Student: A tyrosine on a strand of the head decoration protein, our target, faces an 80-residue minibinder. Here is the target: MGQQIEISSVVTLDSIALFETDRSITGQDGIGYDAAPEDSTTPPADLAVRLFDAVPGLERVYVASNQVTAKRATDWDEDSLATAKSVISGLFVHYVAN

And the starting binder: MELLEILEEFLELLDEMLRTSSVLPPDMRDEFNMLKEKVKEVMEEAKNGSEDKKEKIKKKIKAIKKFMKFFIELARSFNQ

Co-folded model of the target and the binder:
Amino acid sequence: MGQQIEISSVVTLDSIALFETDRSITGQDGIGYDAAPEDSTTPPADLAVRLFDAVPGLERVYVASNQVTAKRATDWDEDSLATAKSVISGLFVHYVAN
Amino acid sequence: MELLEILEEFLELLDEMLRTSSVLPPDMRDEFNMLKEKVKEVMEEAKNGSEDKKEKIKKKIKAIKKFMKFFIELARSFNQ
Repeated sequence: MGQQIEISSVVTLDSIALFETDRSITGQDGIGYDAAPEDSTTPPADLAVRLFDAVPGLERVYVASNQVTAKRATDWDEDSLATAKSVISGLFVHYVAN
Repeated sequence: MELLEILEEFLELLDEMLRTSSVLPPDMRDEFNMLKEKVKEVMEEAKNGSEDKKEKIKKKIKAIKKFMKFFIELARSFNQ
């Protein structure tokens, strides 16, 4: 049972979803990705790579502070929301030892 | 009607944010434009919708309000 990011709320508006988390993912600035980035060395880039890999039809991810906005080609459904939540919650689970 | 008036106010606020927030990063500006287009879409649904779609429109308005709150707060912190 490692520490996971908790999703405190989810709002959907057709093909757009907003996930609110219990802690900040970005350092300061918001950043958007319209495809999985080549460089995944930062938390938001890592999250984007994982989301684009796991969520079918994902077109864009915007990460800012403790919020993730994601747009799909089709409307969000229960399965795609669960997948996205799992990815976001697991972002920091694989910890590198001191 | 109250729903259309609310949506018109949302659109005006988003337009104002886009005009006054010219220093926003391109990625954030893209998010505001995306939300603006969604508000326009919901406005058309409200204009052409039957009475049985009013609850769906109200839910969308509630969601739009939450998106706007987040993006406006984010833009405000960035302009400080």

How do they meet?

Tutor: Every structure and binding outcome here is computed rather than measured. The binder's second helix lies against that tyrosine, target Tyr62, and forms salt bridges with target Arg60 and Asp14. Its third helix covers the target's hydrophobic Val11, Leu13, Ile16 and Leu18. Each round is compared with the reference, the best design so far.

Student: Do E31D, K66G and F70Y confer improved recognition of the target?

Tutor: No, predicted recognition worsens. Binder Glu31 pairs with target Arg60, while binder Lys66 and Phe70 rest on target Val11 and Leu18, respectively. A shorter acid or a helix-loosening glycine could cost something, but the variant cannot be placed reliably.

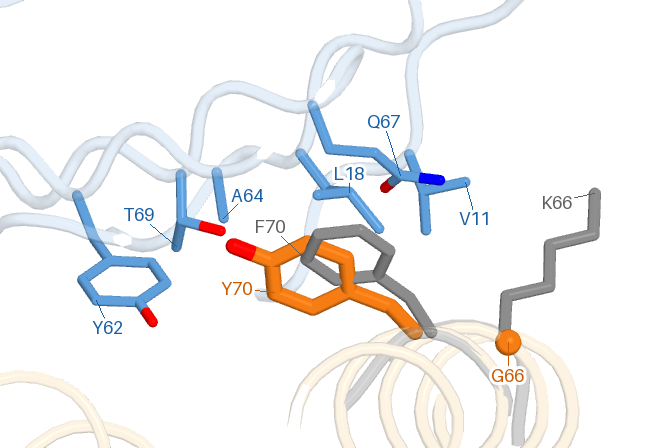
F70Y and K66G on the earlier pose, with old side chains gray, new ones orange, and target residues, including Val11, Leu18 and Gln67, blue. The close-ups each come from a single predicted structure, whose polar contacts are dashed; some don't hold up in repeat predictions, and the text doesn't count them.

Student: Will the target be bound less tightly after A63Y, K66I and F67L?

Tutor: Yes, far less tightly, by prediction. Binder Phe67 spans the target's Val11, Leu13, Ile16, Ala17 and Leu18. Leucine may underfill that patch, and tyrosine may crowd the spot where binder Ala63 meets target Leu13, though the new contacts are uncertain.

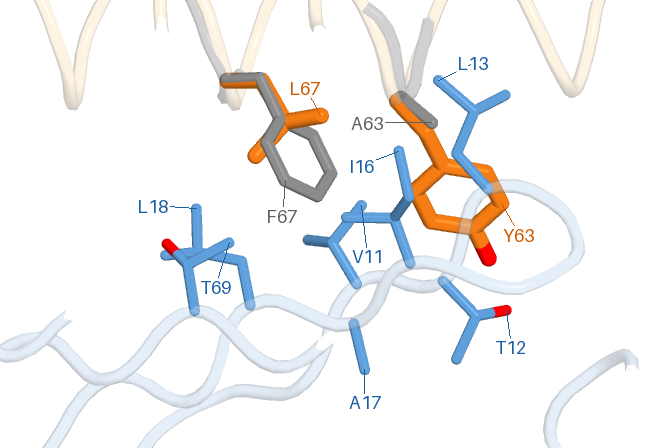
F67L and A63Y on the earlier pose, near target Val11, Leu13 and Ile16.

Student: Do M34F and F67Y make this binder stickier?

Tutor: No, it is modelled as about equally sticky. Binder Phe34 touches target Ile16 as methionine does. Binder Tyr67 stays on the hydrophobic patch and adds hydrogen bonds to the target backbone, but binder Lys60 loses its salt bridge to target Asp14. Gains and losses may cancel.

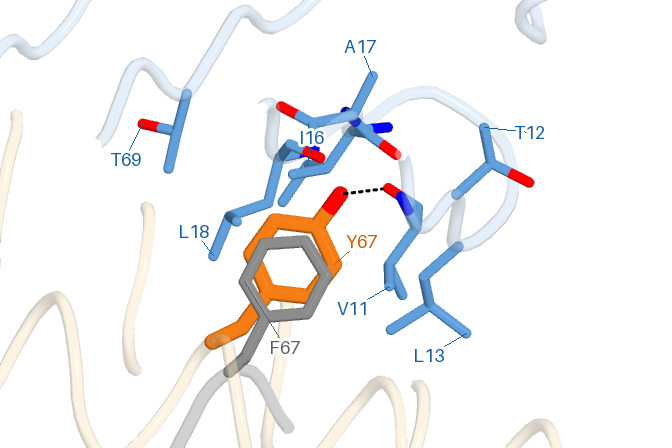
F67Y among target Val11, Ile16, Ala17 and Leu18.

Student: Is recognition improved by E31D and F78Y?

Tutor: No, predicted recognition is essentially unaffected. Binder Asp31 still reaches target Arg60, so a shorter acid seems tolerable. Binder residue 78, at the third helix's end, trades packing against target Asp29 for a hydrogen bond to the neighbouring Gly30 backbone.

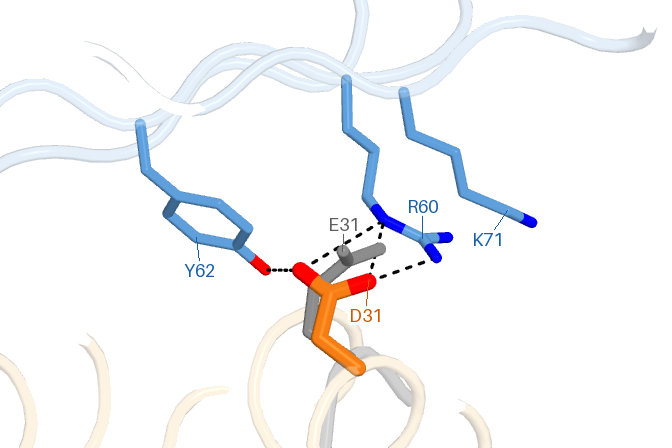
E31D near target Arg60 and Tyr62, with the old binder laid onto the new pose.

Student: Will binding be looser after A63G and F71Y?

Tutor: No, it is expected to be about as tight. The new hydroxyl of binder Tyr71 turns a glancing contact with target Thr69 into a hydrogen bond, while binder Gly63 gives up most of alanine's contact with target Leu13. One may offset the other.

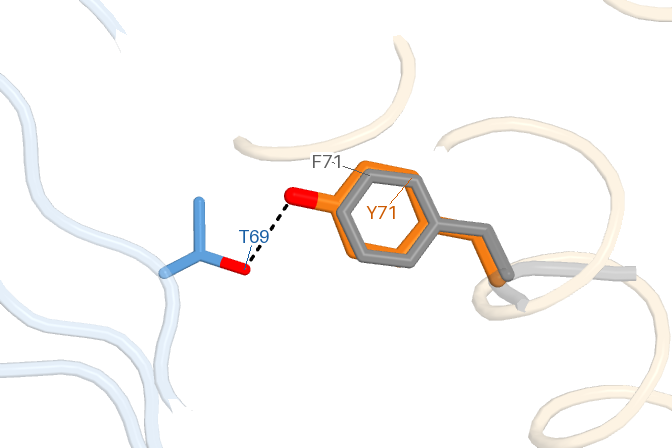
F71Y beside target Thr69.

Student: Do E31R and K60E make the binder stickier?

Tutor: No, far less sticky in the prediction. Both reverse a charge in a salt bridge: binder Glu31 with target Arg60, and binder Lys60 with target Asp14. Repulsion is plausible, although no dependable pose shows it.

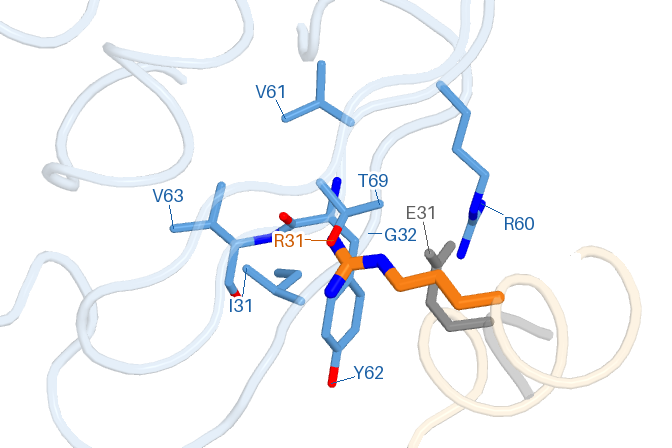
E31R on the earlier pose, near target Arg60 and Tyr62.

Student: Do E31Y and K66F improve recognition?

Tutor: No, computed recognition worsens greatly. The binder loses the acid facing target Arg60 and puts a rigid ring where a flexible lysine meets target Val11. Either could hurt, and the new arrangement is unclear.

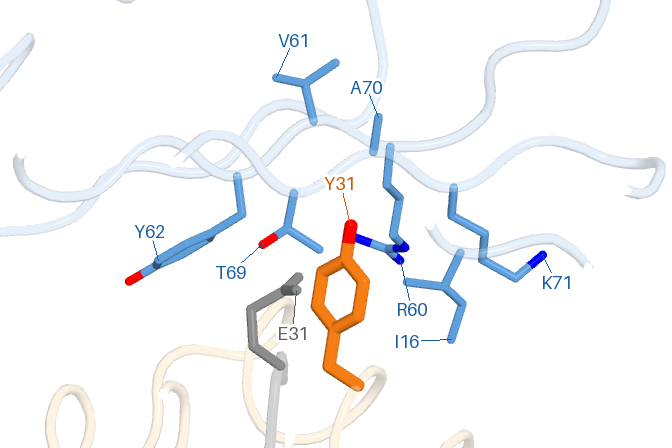
E31Y near target Arg60, Tyr62 and Lys71.

Student: Will the target be held less tightly after L35N, A63G and F67H?

Tutor: Yes, the predicted hold is much weaker, with no trustworthy pose. Binder Leu35 only grazes target Leu13, but Phe67 is the binder's main cover for the hydrophobic patch. A smaller, polar histidine probably suits that surface poorly, though its effect is not isolated.

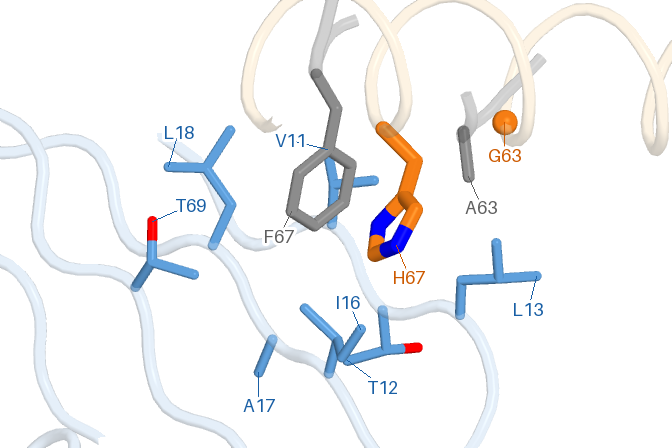
F67H and A63G near target Leu13, Ile16 and Leu18.

Student: Do M28L, E31P and F78Y add stickiness?

Tutor: No, modelled stickiness is about the same. Binder Leu28 and Pro31 both lean on target Tyr62, and binder Tyr78 hydrogen-bonds to the target's Gly32 backbone. Proline cannot pair with target Arg60, but binder Asp30 takes over, which may compensate. The starting design remains the reference.

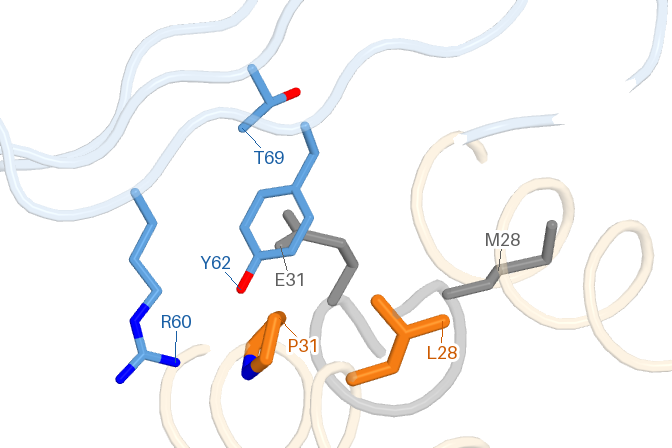
E31P and M28L near target Arg60 and Tyr62.

Student: Do M28L and F71Y confer improved recognition?

Tutor: Yes, predicted recognition improves, and both enter the reference. Binder Tyr71 again hydrogen-bonds to target Thr69, now with binder Ala63 intact. Binder Leu28, like methionine, only brushes target Tyr62, and binder Met34 gains contact with target Lys71. The hydrogen bond is an appealing explanation, but neither change is tested alone.

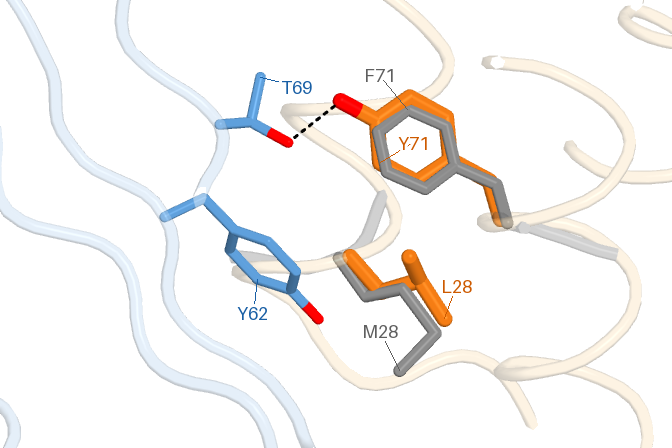
F71Y and M28L with target Thr69 and Tyr62.

Student: Will the target be bound less tightly after D27Q, F67Y and S77D?

Tutor: Yes, far less tightly, as computed. Binder Asp27 hydrogen-bonds to the target's Gly32 backbone and touches its Ile31; glutamine does neither. Binder Tyr67 gains backbone hydrogen bonds but loses target Val11, and binder residue 77 has no steady contact either way. Since F67Y is tolerated alongside M34F, suspicion leans toward D27Q, without proof.

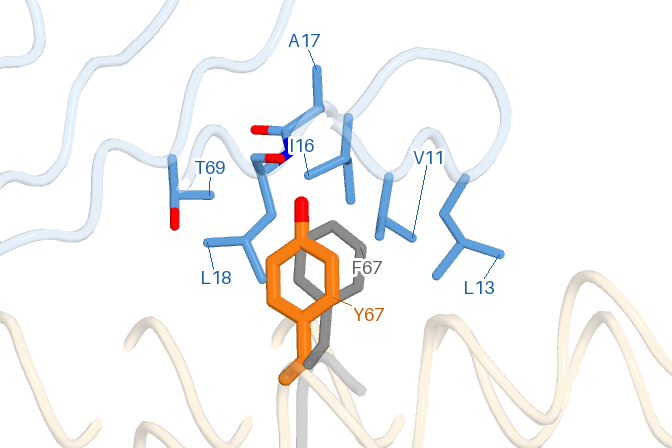
F67Y beside target Ile16, Ala17 and Leu18.

Student: Do K60L, F67M and F70V make the binder stickier?

Tutor: No, it is predicted to be much less sticky, and its placement is uncertain. The third helix loses its salt bridge to target Asp14 and both rings touching target Leu18, perhaps too much support at once.

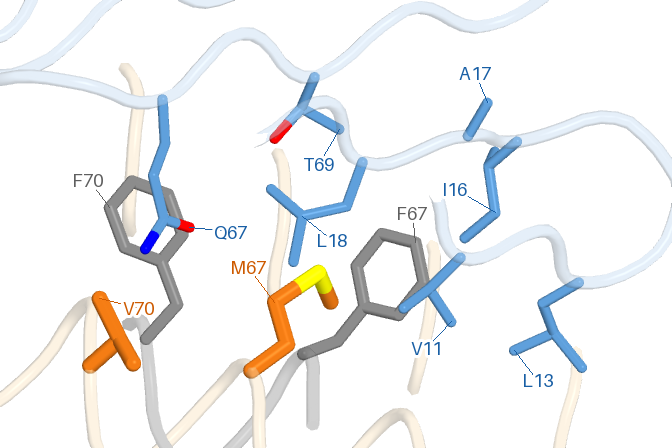
F67M and F70V on the earlier pose, near target Ile16, Leu18 and Gln67.

Student: Do E2S and K38E improve recognition?

Tutor: Yes, modelled recognition improves, and both are carried forward. Binder residue 2 has no lasting target contact before or after. Binder Glu38 stays against target Leu13 but replaces a salt bridge to target Asp14 with a nearby like charge, normally unfavorable. Binder Phe67 regains target Leu13, yet the contacts do not really explain the gain.

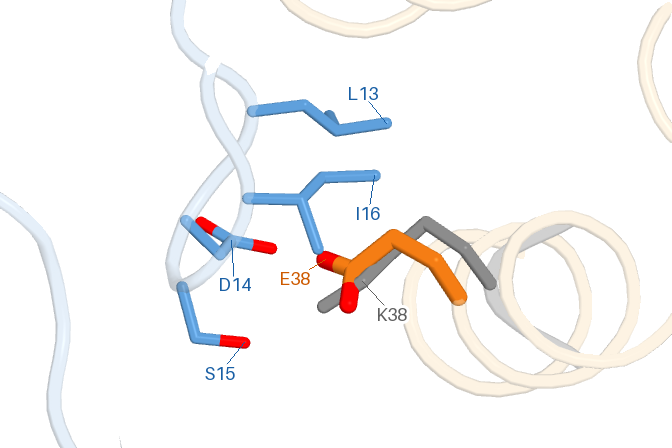
K38E near target Leu13, Asp14 and Ser15.

Student: Will binding be looser after D27H and F67W?

Tutor: Yes, it is expected to be far looser. Binder His27 hydrogen-bonds to target Gly30 and Tyr62 but drops aspartate's bond to Gly32. Binder Trp67 reaches target Thr69 while losing Val11 and Ala17, and binder Ala63 leaves target Leu13. The larger side chains may unsettle the fit.

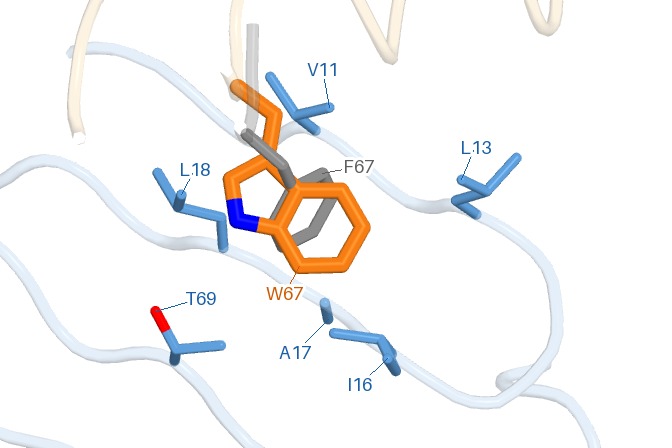
F67W among target Leu13, Ile16, Leu18 and Thr69.

Student: Is the binder stickier with E31S and E38H?

Tutor: No, far less sticky, by prediction. Binder His38 replaces the like charge beside target Asp14 with a hydrogen bond, but binder Ser31 hardly reaches target Arg60 and no longer rests on Tyr62. Losing that salt bridge and packing may outweigh the new bond.

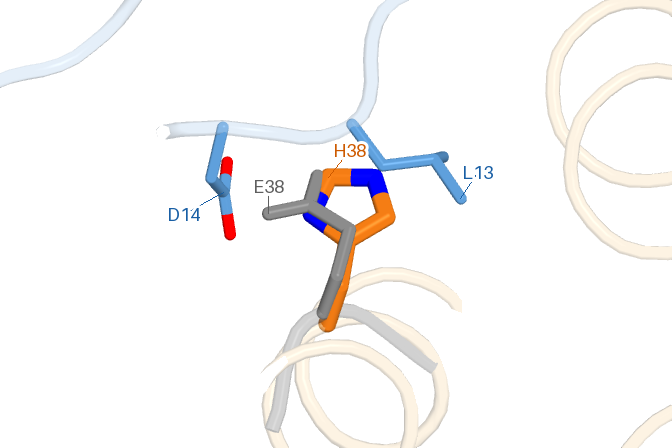
E38H near target Leu13 and Asp14, with the old binder laid onto the new pose.

Student: Do L28Q and F70K confer better recognition?

Tutor: No, predicted recognition worsens sharply. Binder Phe70 covers target Leu18, Tyr62, Ala64 and Gln67, where lysine might bury a charge. Glutamine also adds polarity near target Tyr62. Without a reliable pose, both explanations are tentative.

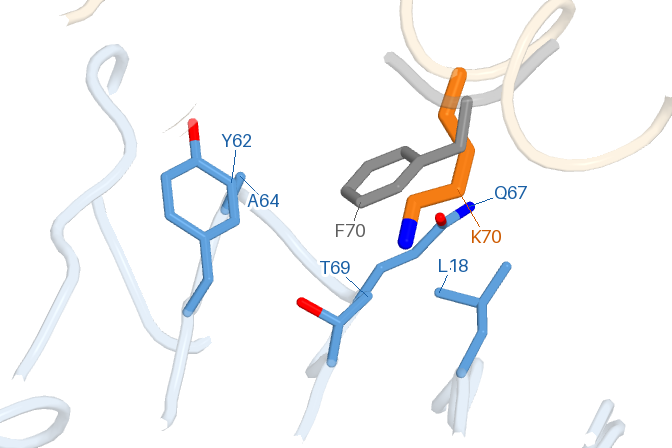
F70K on the earlier pose, near target Leu18, Ala64 and Gln67.

Student: Will the target be bound less tightly after M34I, F70V and E73N?

Tutor: No, more tightly in the prediction, so all three are kept. Binder Val70 retains target Leu18 and Gln67 while giving up Tyr62 and Ala64, suggesting a small hydrophobic group suffices. Binder Ile34 keeps target Lys71 but loses Ile16, and binder Leu28 settles against target Tyr62. Binder residue 73 makes no steady contact in either form. No single change can claim the gain.

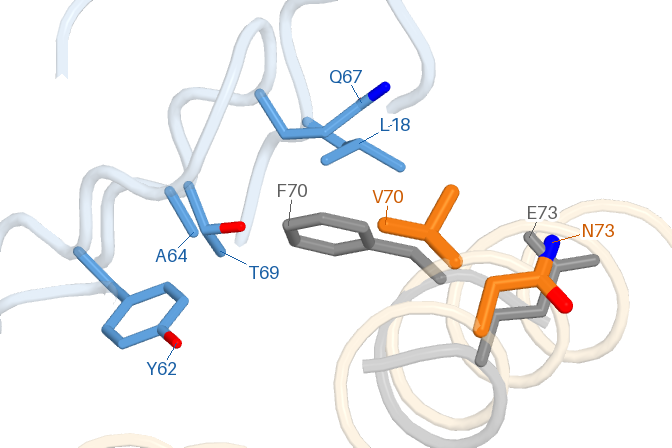
F70V and E73N with target Leu18, Tyr62 and Gln67.

Student: Which design comes out best overall?

Tutor: This last one, carrying E2S, M28L, M34I, K38E, F70V, F71Y and E73N. It is predicted to bind far better than the start, with a confidently modelled interface: MSLLEILEEFLELLDEMLRTSSVLPPDLRDEFNILKEEVKEVMEEAKNGSEDKKEKIKKKIKAIKKFMKVYINLARSFNQ

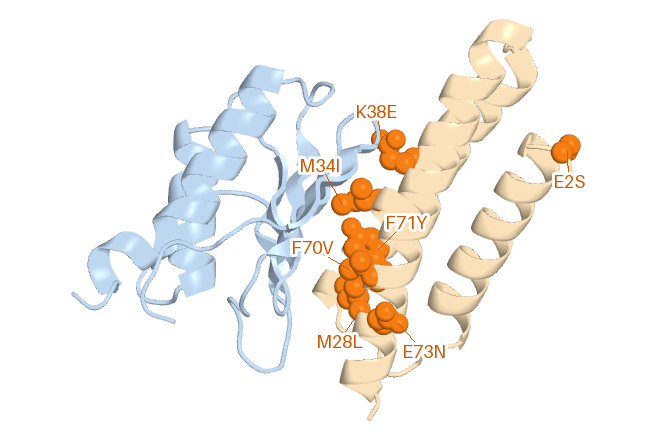
The final complex, with the target pale blue, the binder pale orange and side chains that differ from the start as orange spheres.

Student: So what does this target want from a binder?

Tutor: On the binder's third helix, the predictions favor Phe67 over the target's hydrophobic strands, with small Ala63 and nonpolar Ile64 against target Leu13. They also favor a hydrophobic binder residue 70 on target Leu18, binder Tyr71 bonding to target Thr69, and binder Lys60 pairing with target Asp14.

On the second helix, they favor binder Asp27 at the target's Gly32 backbone, binder Leu28 against target Tyr62, and an acid at or beside binder position 31 for target Arg60. Binder Ile34 and Glu38 belong to the best design too, so position 38 need not complement the target's charge.

They argue against leaving target Arg60 without an acidic partner, reversing the charges at binder positions 31 and 60 together, enlarging residue 27 or charging residue 70. At binder position 67, tyrosine is the only replacement ever tolerated. All these changes come in combinations, so each preference remains an inference.